# Changing a minibinder for PaaY, step by step

The starting design is a 64-residue minibinder with three helices and a tail. Its target is the phenylacetic acid degradation protein PaaY from Klebsiella pneumoniae.

Target sequence: MPIYQIDGLTPVVPEESYVHPTAVLIGDVILGKGVYVGPNASLRGDFGRIVVKDGANIQDNCVMHGFPGQDTVVEEEGHIGHGAILHGCVIGRNALVGMSAVIIDGAVIGENSIVGASAFVKANAEMPANHLIIGSPAKADSHPERTGAGVEKTRYP

Starting binder: MSFFERIAAEIKEAGSSKKPHSERSDAYQALQVKYYERYKSSDDPEDEQGFMDYLADISKPEPV

Modelled complex:
């Protein structure tokens, strides 16, 4: 298994999680239980921390990296599609990131949201929960899915 | 000791201590933040070179 340590930090891979033999995990990478990491995925925790929480999956050819103090996080049950790039962002619980999407520093994807294939989510974008997020640069769909928080719809670009 | 040598030694000790993983990870992150912020705010060429040398060092991880 291509697991690398750096400065005494070894990726945490629970017994209940699967890391494909061709995936590369480096340094400060913390996987939860029931996580799947697919072929050729690169989770690089040499500069910044990588956190993939319970039940999430990282499909083949994904890249995760970040900055110190700005963990790259996939919350519980997050689904990261083939070839997506996550750099310094937070993917909310049960969100789906479409294949080849690029989500960068400080961006937050709200829970249950779907990032369209090939979308580019720019730095510090705060995308709402329960929305479709598409385009380059990505914007949340104007059809709100969350009750009780109408103000959040006005935070799009 | 050079600035690079201090950065590398301090961060390596935080990551390689006998403490539980979560404590080592938190300390490691805090130190990387400290030195990254110093690098970003410093006009001193020694700080720039020292931090760049640190980044080059950590780009060569060791197999487990």
């Amino acid at each position: 298994m291509p697991i690398y340590q750096i400065d005494g930090l070894t990726p945490v891979v629970p017994e209940e999680s699967y890391v494909h033999p061709t995936a590369v995990l480096i340094g400060d990478v913390i996987l939860g239980k029931g996580v799947y990491v697919g072929p050729n995925a690169s989770l690089r925790g040499d500069f910044g921390r990588i956190v993939v929480k319970d039940g999430a999956n990282i499909q083949d050819n994904c890249v995760m990296h970040g900055f110190p103090g700005q963990d790259t996080v996939v919350e519980e049950e997050g689904h990261i599609g083939h070839g997506a790039i996550l750099h310094g962002c937070v993917i909310g619980r049960n969100a789906l990131v479409g294949m080849s999407a690029v989500i960068i520093d400080g961006a937050v994807i709200g829970e249950n949201s779907i990032v369209g294939a090939s979308a580019f989510v720019k730095a510090n974008a705060e995308m709402p929960a329960n929305h479709l997020i598409i385009g380059s640069p990505a914007k949340a769909d104007s059809h709100p899915e969350r009750t009780g928080a109408g103000v959040e719809k006005t935070r799009y670009p | 000791m050079s600035f690079f040598e201090r950065i590398a030694a301090e961060i390596k000790e935080a990551g390689s201590s006998k403490k539980p993983h979560s404590e080592r990870s938190d300390a490691y992150q805090a130190l990387q933040v400290k030195y990254y912020e110093r690098y970003k705010s410093s006009d001193d060429p020694e700080d720039e070179q020292g931090f760049m040398d640190y980044l080059a060092d950590i780009s060569k991880p060791e197999p487990v």

The binder's first helix lies beside target Asp7, its second runs past target Asp28, Arg49 and Pro68, and its third rests on target Phe47. The tail follows the target's N-terminal residues.

All structures and binding outcomes here are computer predictions, not measurements. Each step changes the binder and is compared with the baseline, the best design so far.

## Gln29 to Tyr, Pro61 to Ile, Glu62 to Leu

What happens when Gln29, hydrogen-bonded to target Asp28, changes along with Pro61, on target Tyr4 and Ile26, and Glu62, bonded to target Gln5?

Predicted affinity falls sharply, and the starting design stays. The model cannot place the variant reliably. Losing proline's rigidity and polar side-chain bonds may both matter.

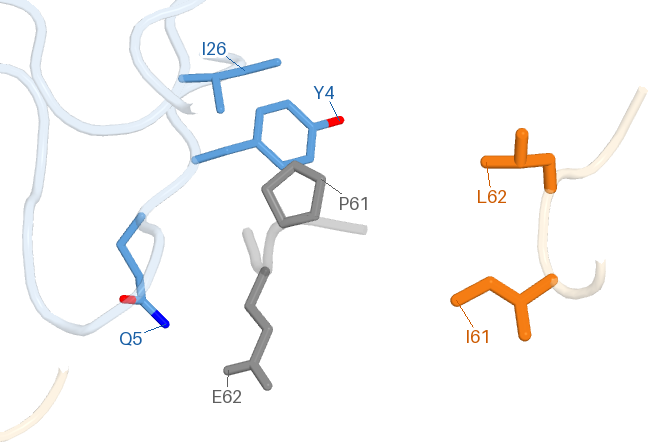
Pro61 to Ile and Glu62 to Leu, overlaid on the baseline pose by target Tyr4, Gln5 and Ile26, with old side chains gray, new ones orange and the target blue. In every panel, a dashed line is a polar contact in that particular model; some don't hold up in repeat predictions, and the text doesn't count them.

## Tyr28 to Ile, Tyr36 to Arg, Glu62 to Asp

How does the binder fare with Tyr28 (on target Asp7 and Leu9) and Tyr36 (on target Phe47 and Phe67) replaced, and Glu62 shortened?

It is far inferior by the score and is dropped. No dependable pose emerges. Isoleucine lacks the hydroxyl that bonded to Asp7, and arginine may suit the aromatic patch poorly.

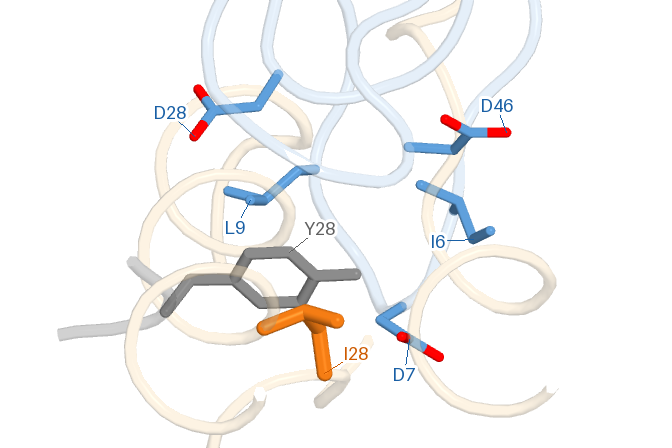
Tyr28 to Ile, overlaid on the baseline pose by target Asp7 and Leu9.

## Ser25 to Asn, Gln29 to Ser, Val64 to Gln

Ser25 and Gln29 hydrogen-bond to target Asp28, while Val64 lies against target Ile3, Tyr4, Gln5 and Thr10. What do these polar replacements do?

Predicted affinity falls steeply, so the baseline stands. The placement is uncertain, but altered side-chain lengths could disrupt the bonds to Asp28.

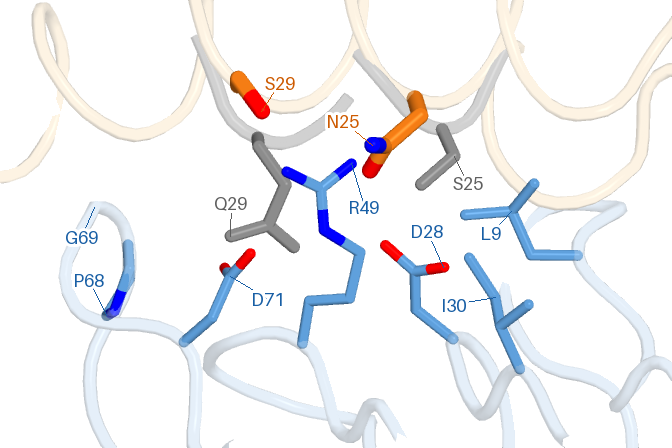
Gln29 to Ser and Ser25 to Asn, overlaid on the baseline pose by target Asp28 and Arg49.

## Gln32 to Ala, Tyr36 to Phe, Ile58 to Val

All three touch target Phe47, and Gln32 also bonds to the backbone of target Asp46 and Gly48. What if each is trimmed?

The variant is far inferior by the score and is set aside. It has no trustworthy pose. Alanine cannot make glutamine's side-chain bonds, one possible cause.

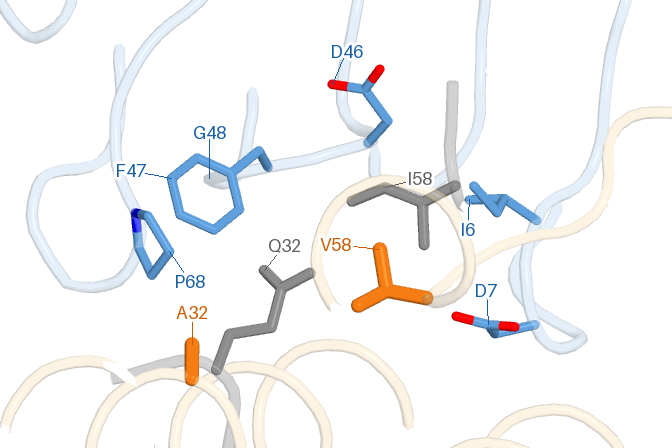
Gln32 to Ala and Ile58 to Val, overlaid on the baseline pose by target Asp46, Phe47 and Gly48.

## Ser25 to Thr, Asp26 to Glu, Leu55 to Ala

Ser25 bonds to target Asp28 and Arg49, Asp26 forms a salt bridge with Arg49, and Leu55 touches target Phe47. Where do these changes lead?

Predicted affinity falls a long way, and none is kept. With the pose unresolved, crowding near Arg49 and thinner cover over Phe47 are only guesses.

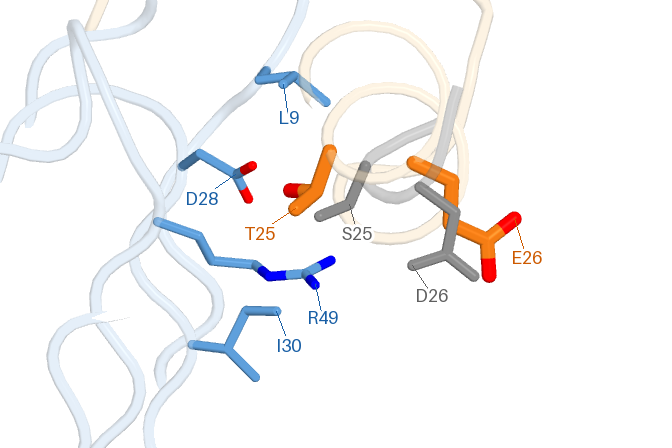
Ser25 to Thr and Asp26 to Glu, overlaid on the baseline pose by target Asp28 and Arg49.

## Gly15 to Asn, Gln29 to Tyr, Val33 to Met

What does added bulk do at Gly15, which grazes target Asp7, Gln29, bonded to target Asp28, and Val33, on target Pro68?

Predicted affinity falls, and the baseline holds. Asn15 bonds to the backbone of target Ile6, while Tyr29 and Met33 reach target Gly69. However, the Gln29 bond to Asp28 and binder Tyr28's bond to Asp7 disappear, perhaps outweighing the gains.

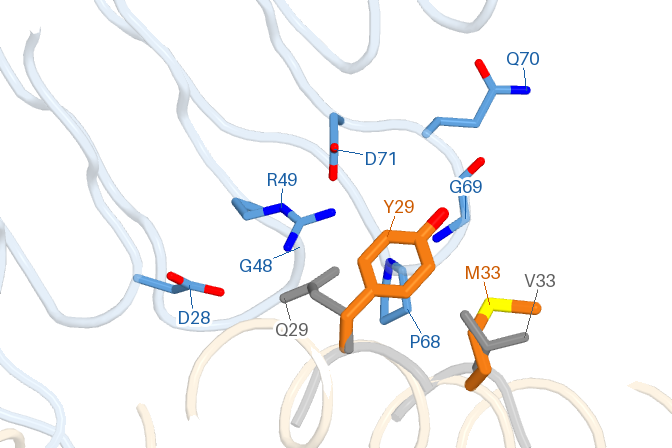
Gln29 to Tyr and Val33 to Met by target Arg49, Pro68 and Gly69.

## Gln32 to Val, Tyr36 to Leu, Tyr54 to Phe

Gln32 and Tyr36 sit on target Phe47, and Tyr54 brushes target Asp7. How do less polar replacements compare?

They are far inferior by the score and are discarded. No clear binding mode appears. Valine, like alanine earlier, cannot bond to the target backbone as Gln32 does, though neither is tested alone.

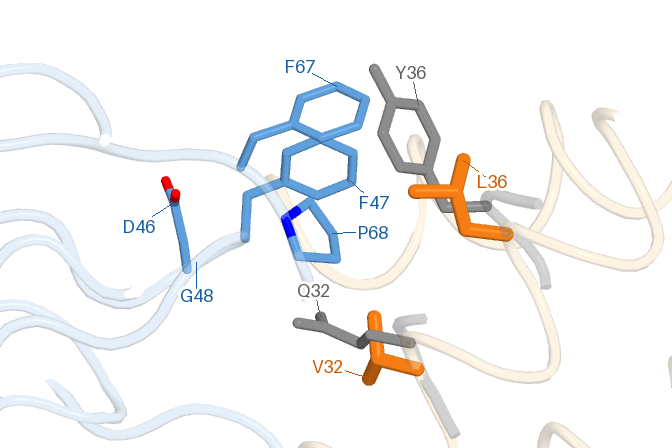
Gln32 to Val and Tyr36 to Leu by target Phe47, Phe67 and Pro68.

## Arg24 to Ser, Ser25 to Thr, Ile58 to Trp

What follows from changing Arg24, bonded to the backbone of target Gly8, Ser25, bonded to target Asp28 and Arg49, and Ile58, against target Ile6, Asp46 and Phe47?

Predicted affinity falls heavily, leaving the baseline in place. The pose is unreliable. Serine may be too short to reach Gly8, and tryptophan too large for its site.

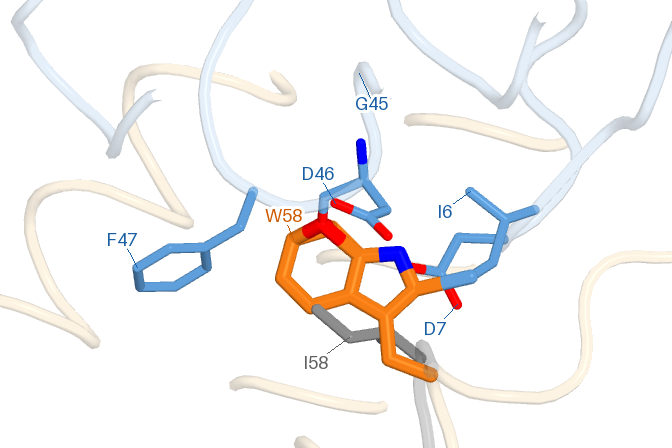
Ile58 to Trp by target Ile6, Asp46 and Phe47.

## Tyr28 to Ile, Phe51 to Tyr, Glu62 to Asp

Tyr28 bonds to target Asp7, Phe51 touches target Phe47, and Glu62 bonds to target Gln5. How does this combination do?

It is far inferior by the score and goes no further. Tyr51 keeps Phe47 and Asp62 keeps the backbone bond, but Ile28 touches only target Leu9. Binder Lys12 and Ser16 also lose contacts with Asp7, and Gln29 shifts from target Asp28 to Asp71. A looser hold on Asp7 is a plausible cause.

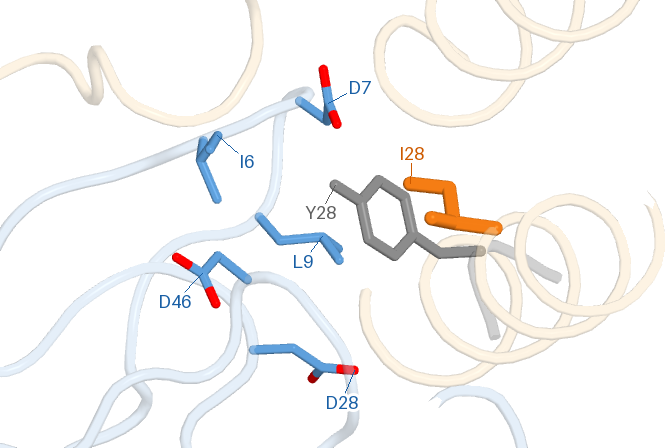
Tyr28 to Ile by target Asp7 and Leu9.

## Ser16 to Asn, Lys18 to Asp, Leu55 to Met

Ser16 pairs backbones with target Asp7, Lys18 has no lasting partner, and Leu55 touches target Phe47. What is the effect of changing them?

Predicted affinity rises, and this becomes the baseline. Asn16 keeps the pairing and adds a side-chain bond to the Asp7 backbone, Met55 stays on Phe47, and Asp18 remains free. Binder Glu62 loses its side-chain bond to target Gln5. The added bond may help, but no change is isolated.

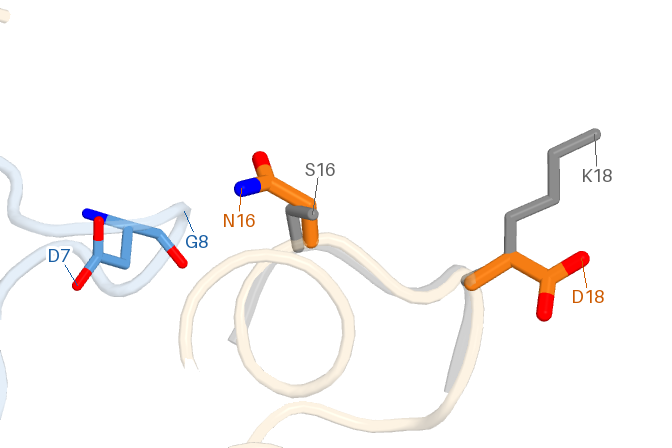
Ser16 to Asn and Lys18 to Asp by target Asp7 and Gly8.

## Ile7 to Met, Ile11 to Met, Gln49 to Glu

Of these binder residues, only Ile11 even grazes the target, at Asp7. What happens when all three change?

Predicted affinity falls drastically, and the baseline is retained. The variant finds no reliable pose, and the old contacts do not explain why.

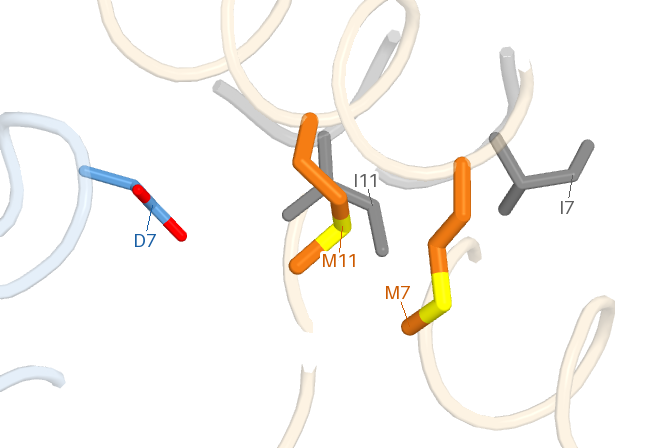
Ile11 to Met and Ile7 to Met, overlaid on the baseline pose by target Asp7.

## Asn16 to Leu, Pro61 to Tyr, Glu62 to Asp

What comes of replacing Asn16, bonded to target Asp7, Pro61, against target Tyr4, Ile6 and Ile26, and Glu62, paired with the backbone of target Gln5?

The result is far inferior by the score and is not kept. Its placement is doubtful. Leucine forfeits asparagine's side-chain bond, and losing proline may again loosen the tail.

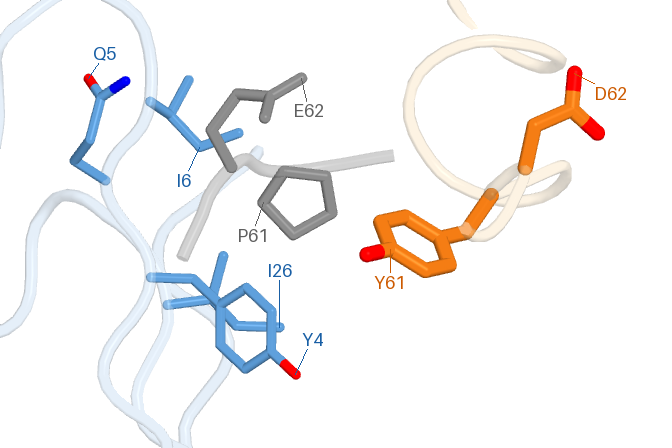
Pro61 to Tyr and Glu62 to Asp, overlaid on the baseline pose by target Tyr4, Gln5 and Ile26.

## Phe51 to Leu, Pro63 to Asn, Val64 to Ile

Phe51 rests on target Phe47, Pro63 on target Tyr4, and Val64 along target Ile3. How are these changes received?

Predicted affinity falls by a wide margin, so the baseline continues. There is no firm pose to inspect. A more flexible tail or reduced aromatic packing could be responsible.

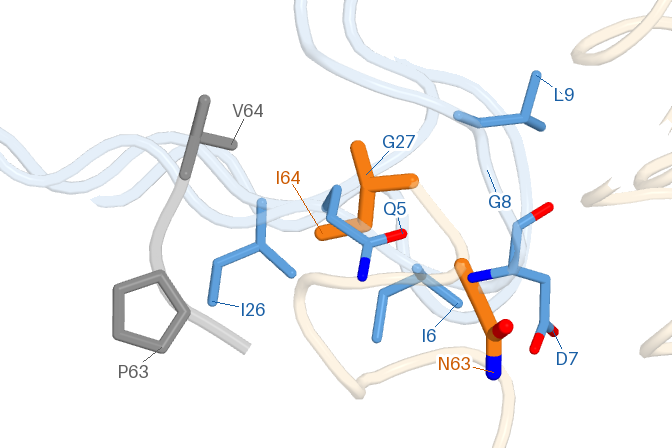
Val64 to Ile and Pro63 to Asn, overlaid on the baseline pose by target Gln5, Ile6 and Ile26.

## Asp26 to Glu, Gln29 to Arg, Ser59 to Asp

Asp26 and Gln29 both meet target Arg49, and Ser59 skims target Asp46. What do charged replacements bring?

The design is far inferior by the score and is dropped. Glu26 keeps its salt bridge, and new ones join Arg29 to target Asp71 and Asp59 to target Arg44. Yet Arg29 sits near Arg49, and Asp59 near Asp46, so repulsion between like charges may dominate.

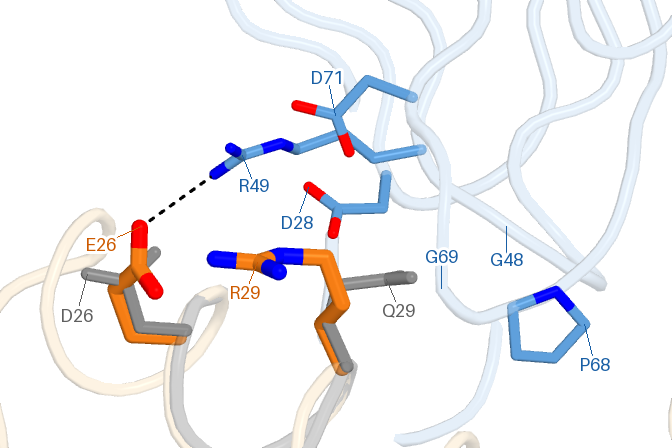
Gln29 to Arg and Asp26 to Glu by target Asp28, Arg49 and Asp71.

## Ile11 to Met, Ala27 to Arg, Gln29 to His

Ile11 brushes target Asp7, Ala27 has no steady partner, and Gln29 bonds to target Asp28. Which way does this step go?

Predicted affinity rises, and all three changes enter the baseline. Met11 and Arg27 add no firm contact. His29 lies against target Arg49 and Pro68, while binder His21 now bonds to Asp28, possibly compensating for glutamine's absence.

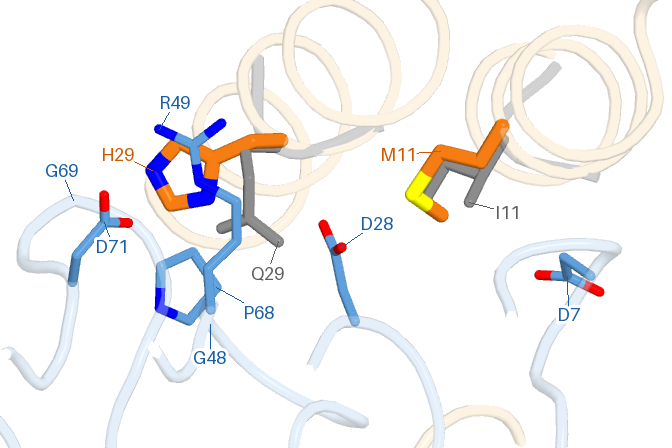
Gln29 to His and Ile11 to Met by target Asp7, Arg49 and Pro68.

## His29 to Gln, Tyr35 to Leu, Ser59 to His

What if His29, on target Arg49 and Pro68, reverts while Tyr35 and Ser59, neither in steady contact, also change?

The variant is superior by the score and becomes the baseline. Gln29 regains its bond to target Asp28, while binder His21 loses its own and Ile58 leaves target Ile6. Leu35 stays clear, and His59 only skims target Arg44 and Asp46. The contacts do not settle which change helps.

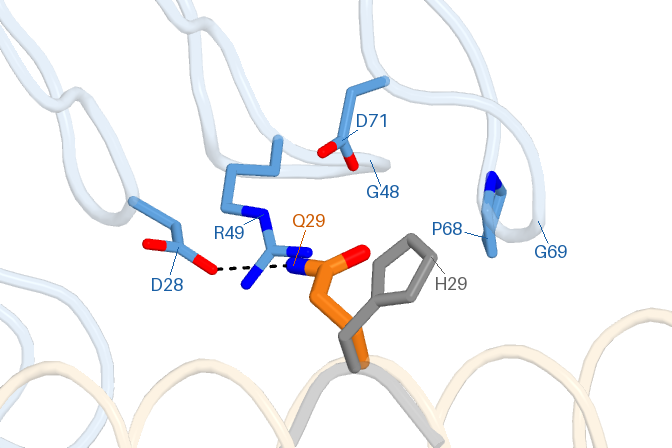
His29 to Gln by target Asp28, Gly48 and Arg49.

## Arg24 to Lys, Asp26 to Ser, Ile58 to Glu

Arg24 bonds to target Gly8, Asp26 pairs with target Arg49, and Ile58 touches target Asp46 and Phe47. How do their replacements fare?

Predicted affinity falls, and the baseline stays. Lys24 and Ser26 make only glancing contact, and Glu58 brings negative charge near target Asp7. Lost bonds and repulsion probably both contribute.

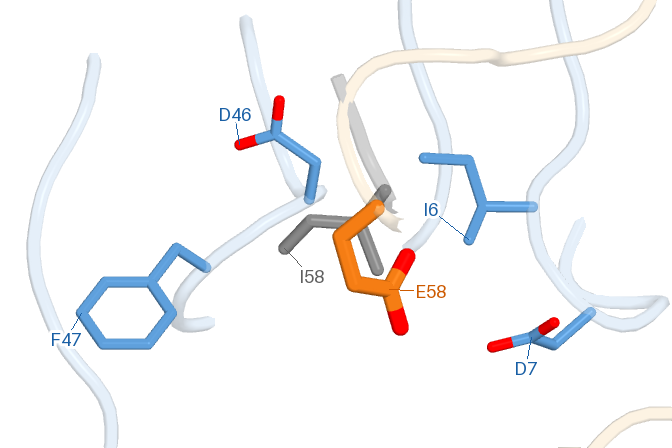
Ile58 to Glu by target Asp7, Asp46 and Phe47.

## The resulting design and what PaaY favors

The best design carries Ile11 to Met, Ser16 to Asn, Lys18 to Asp, Ala27 to Arg, Tyr35 to Leu, Leu55 to Met and Ser59 to His. It is far superior to the start by the score, with a confidently modelled interface.

Final binder: MSFFERIAAEMKEAGNSDKPHSERSDRYQALQVKLYERYKSSDDPEDEQGFMDYMADIHKPEPV

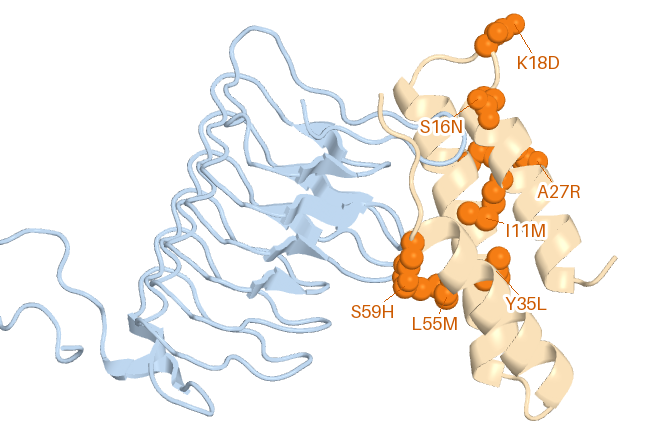
The whole final complex, with the target pale blue, the binder pale orange and changed side chains as orange spheres.

What does this target want from a binder? Since the changes come in groups, each preference is an inference. The predictions favor hydrogen bonding to target Asp7 and Gly8 from binder Asn16, Arg24 and Tyr28. At target Asp28 and Arg49, they favor a small Ser25, an acidic Asp26 and a neutral, polar Gln29, with histidine also tolerated there.

Around target Phe47, they favor aromatic or nonpolar side chains at binder positions 36, 51, 55 and 58, with Gln32 bonding to the nearby target backbone. In the tail, they favor Pro61 and Pro63 against target Tyr4, with Glu62 and Val64 pairing along the target backbone.

They disfavor stripping out these bonding groups, replacing the prolines, or placing like charges near target Asp7, Asp46 or Arg49, even where new salt bridges form.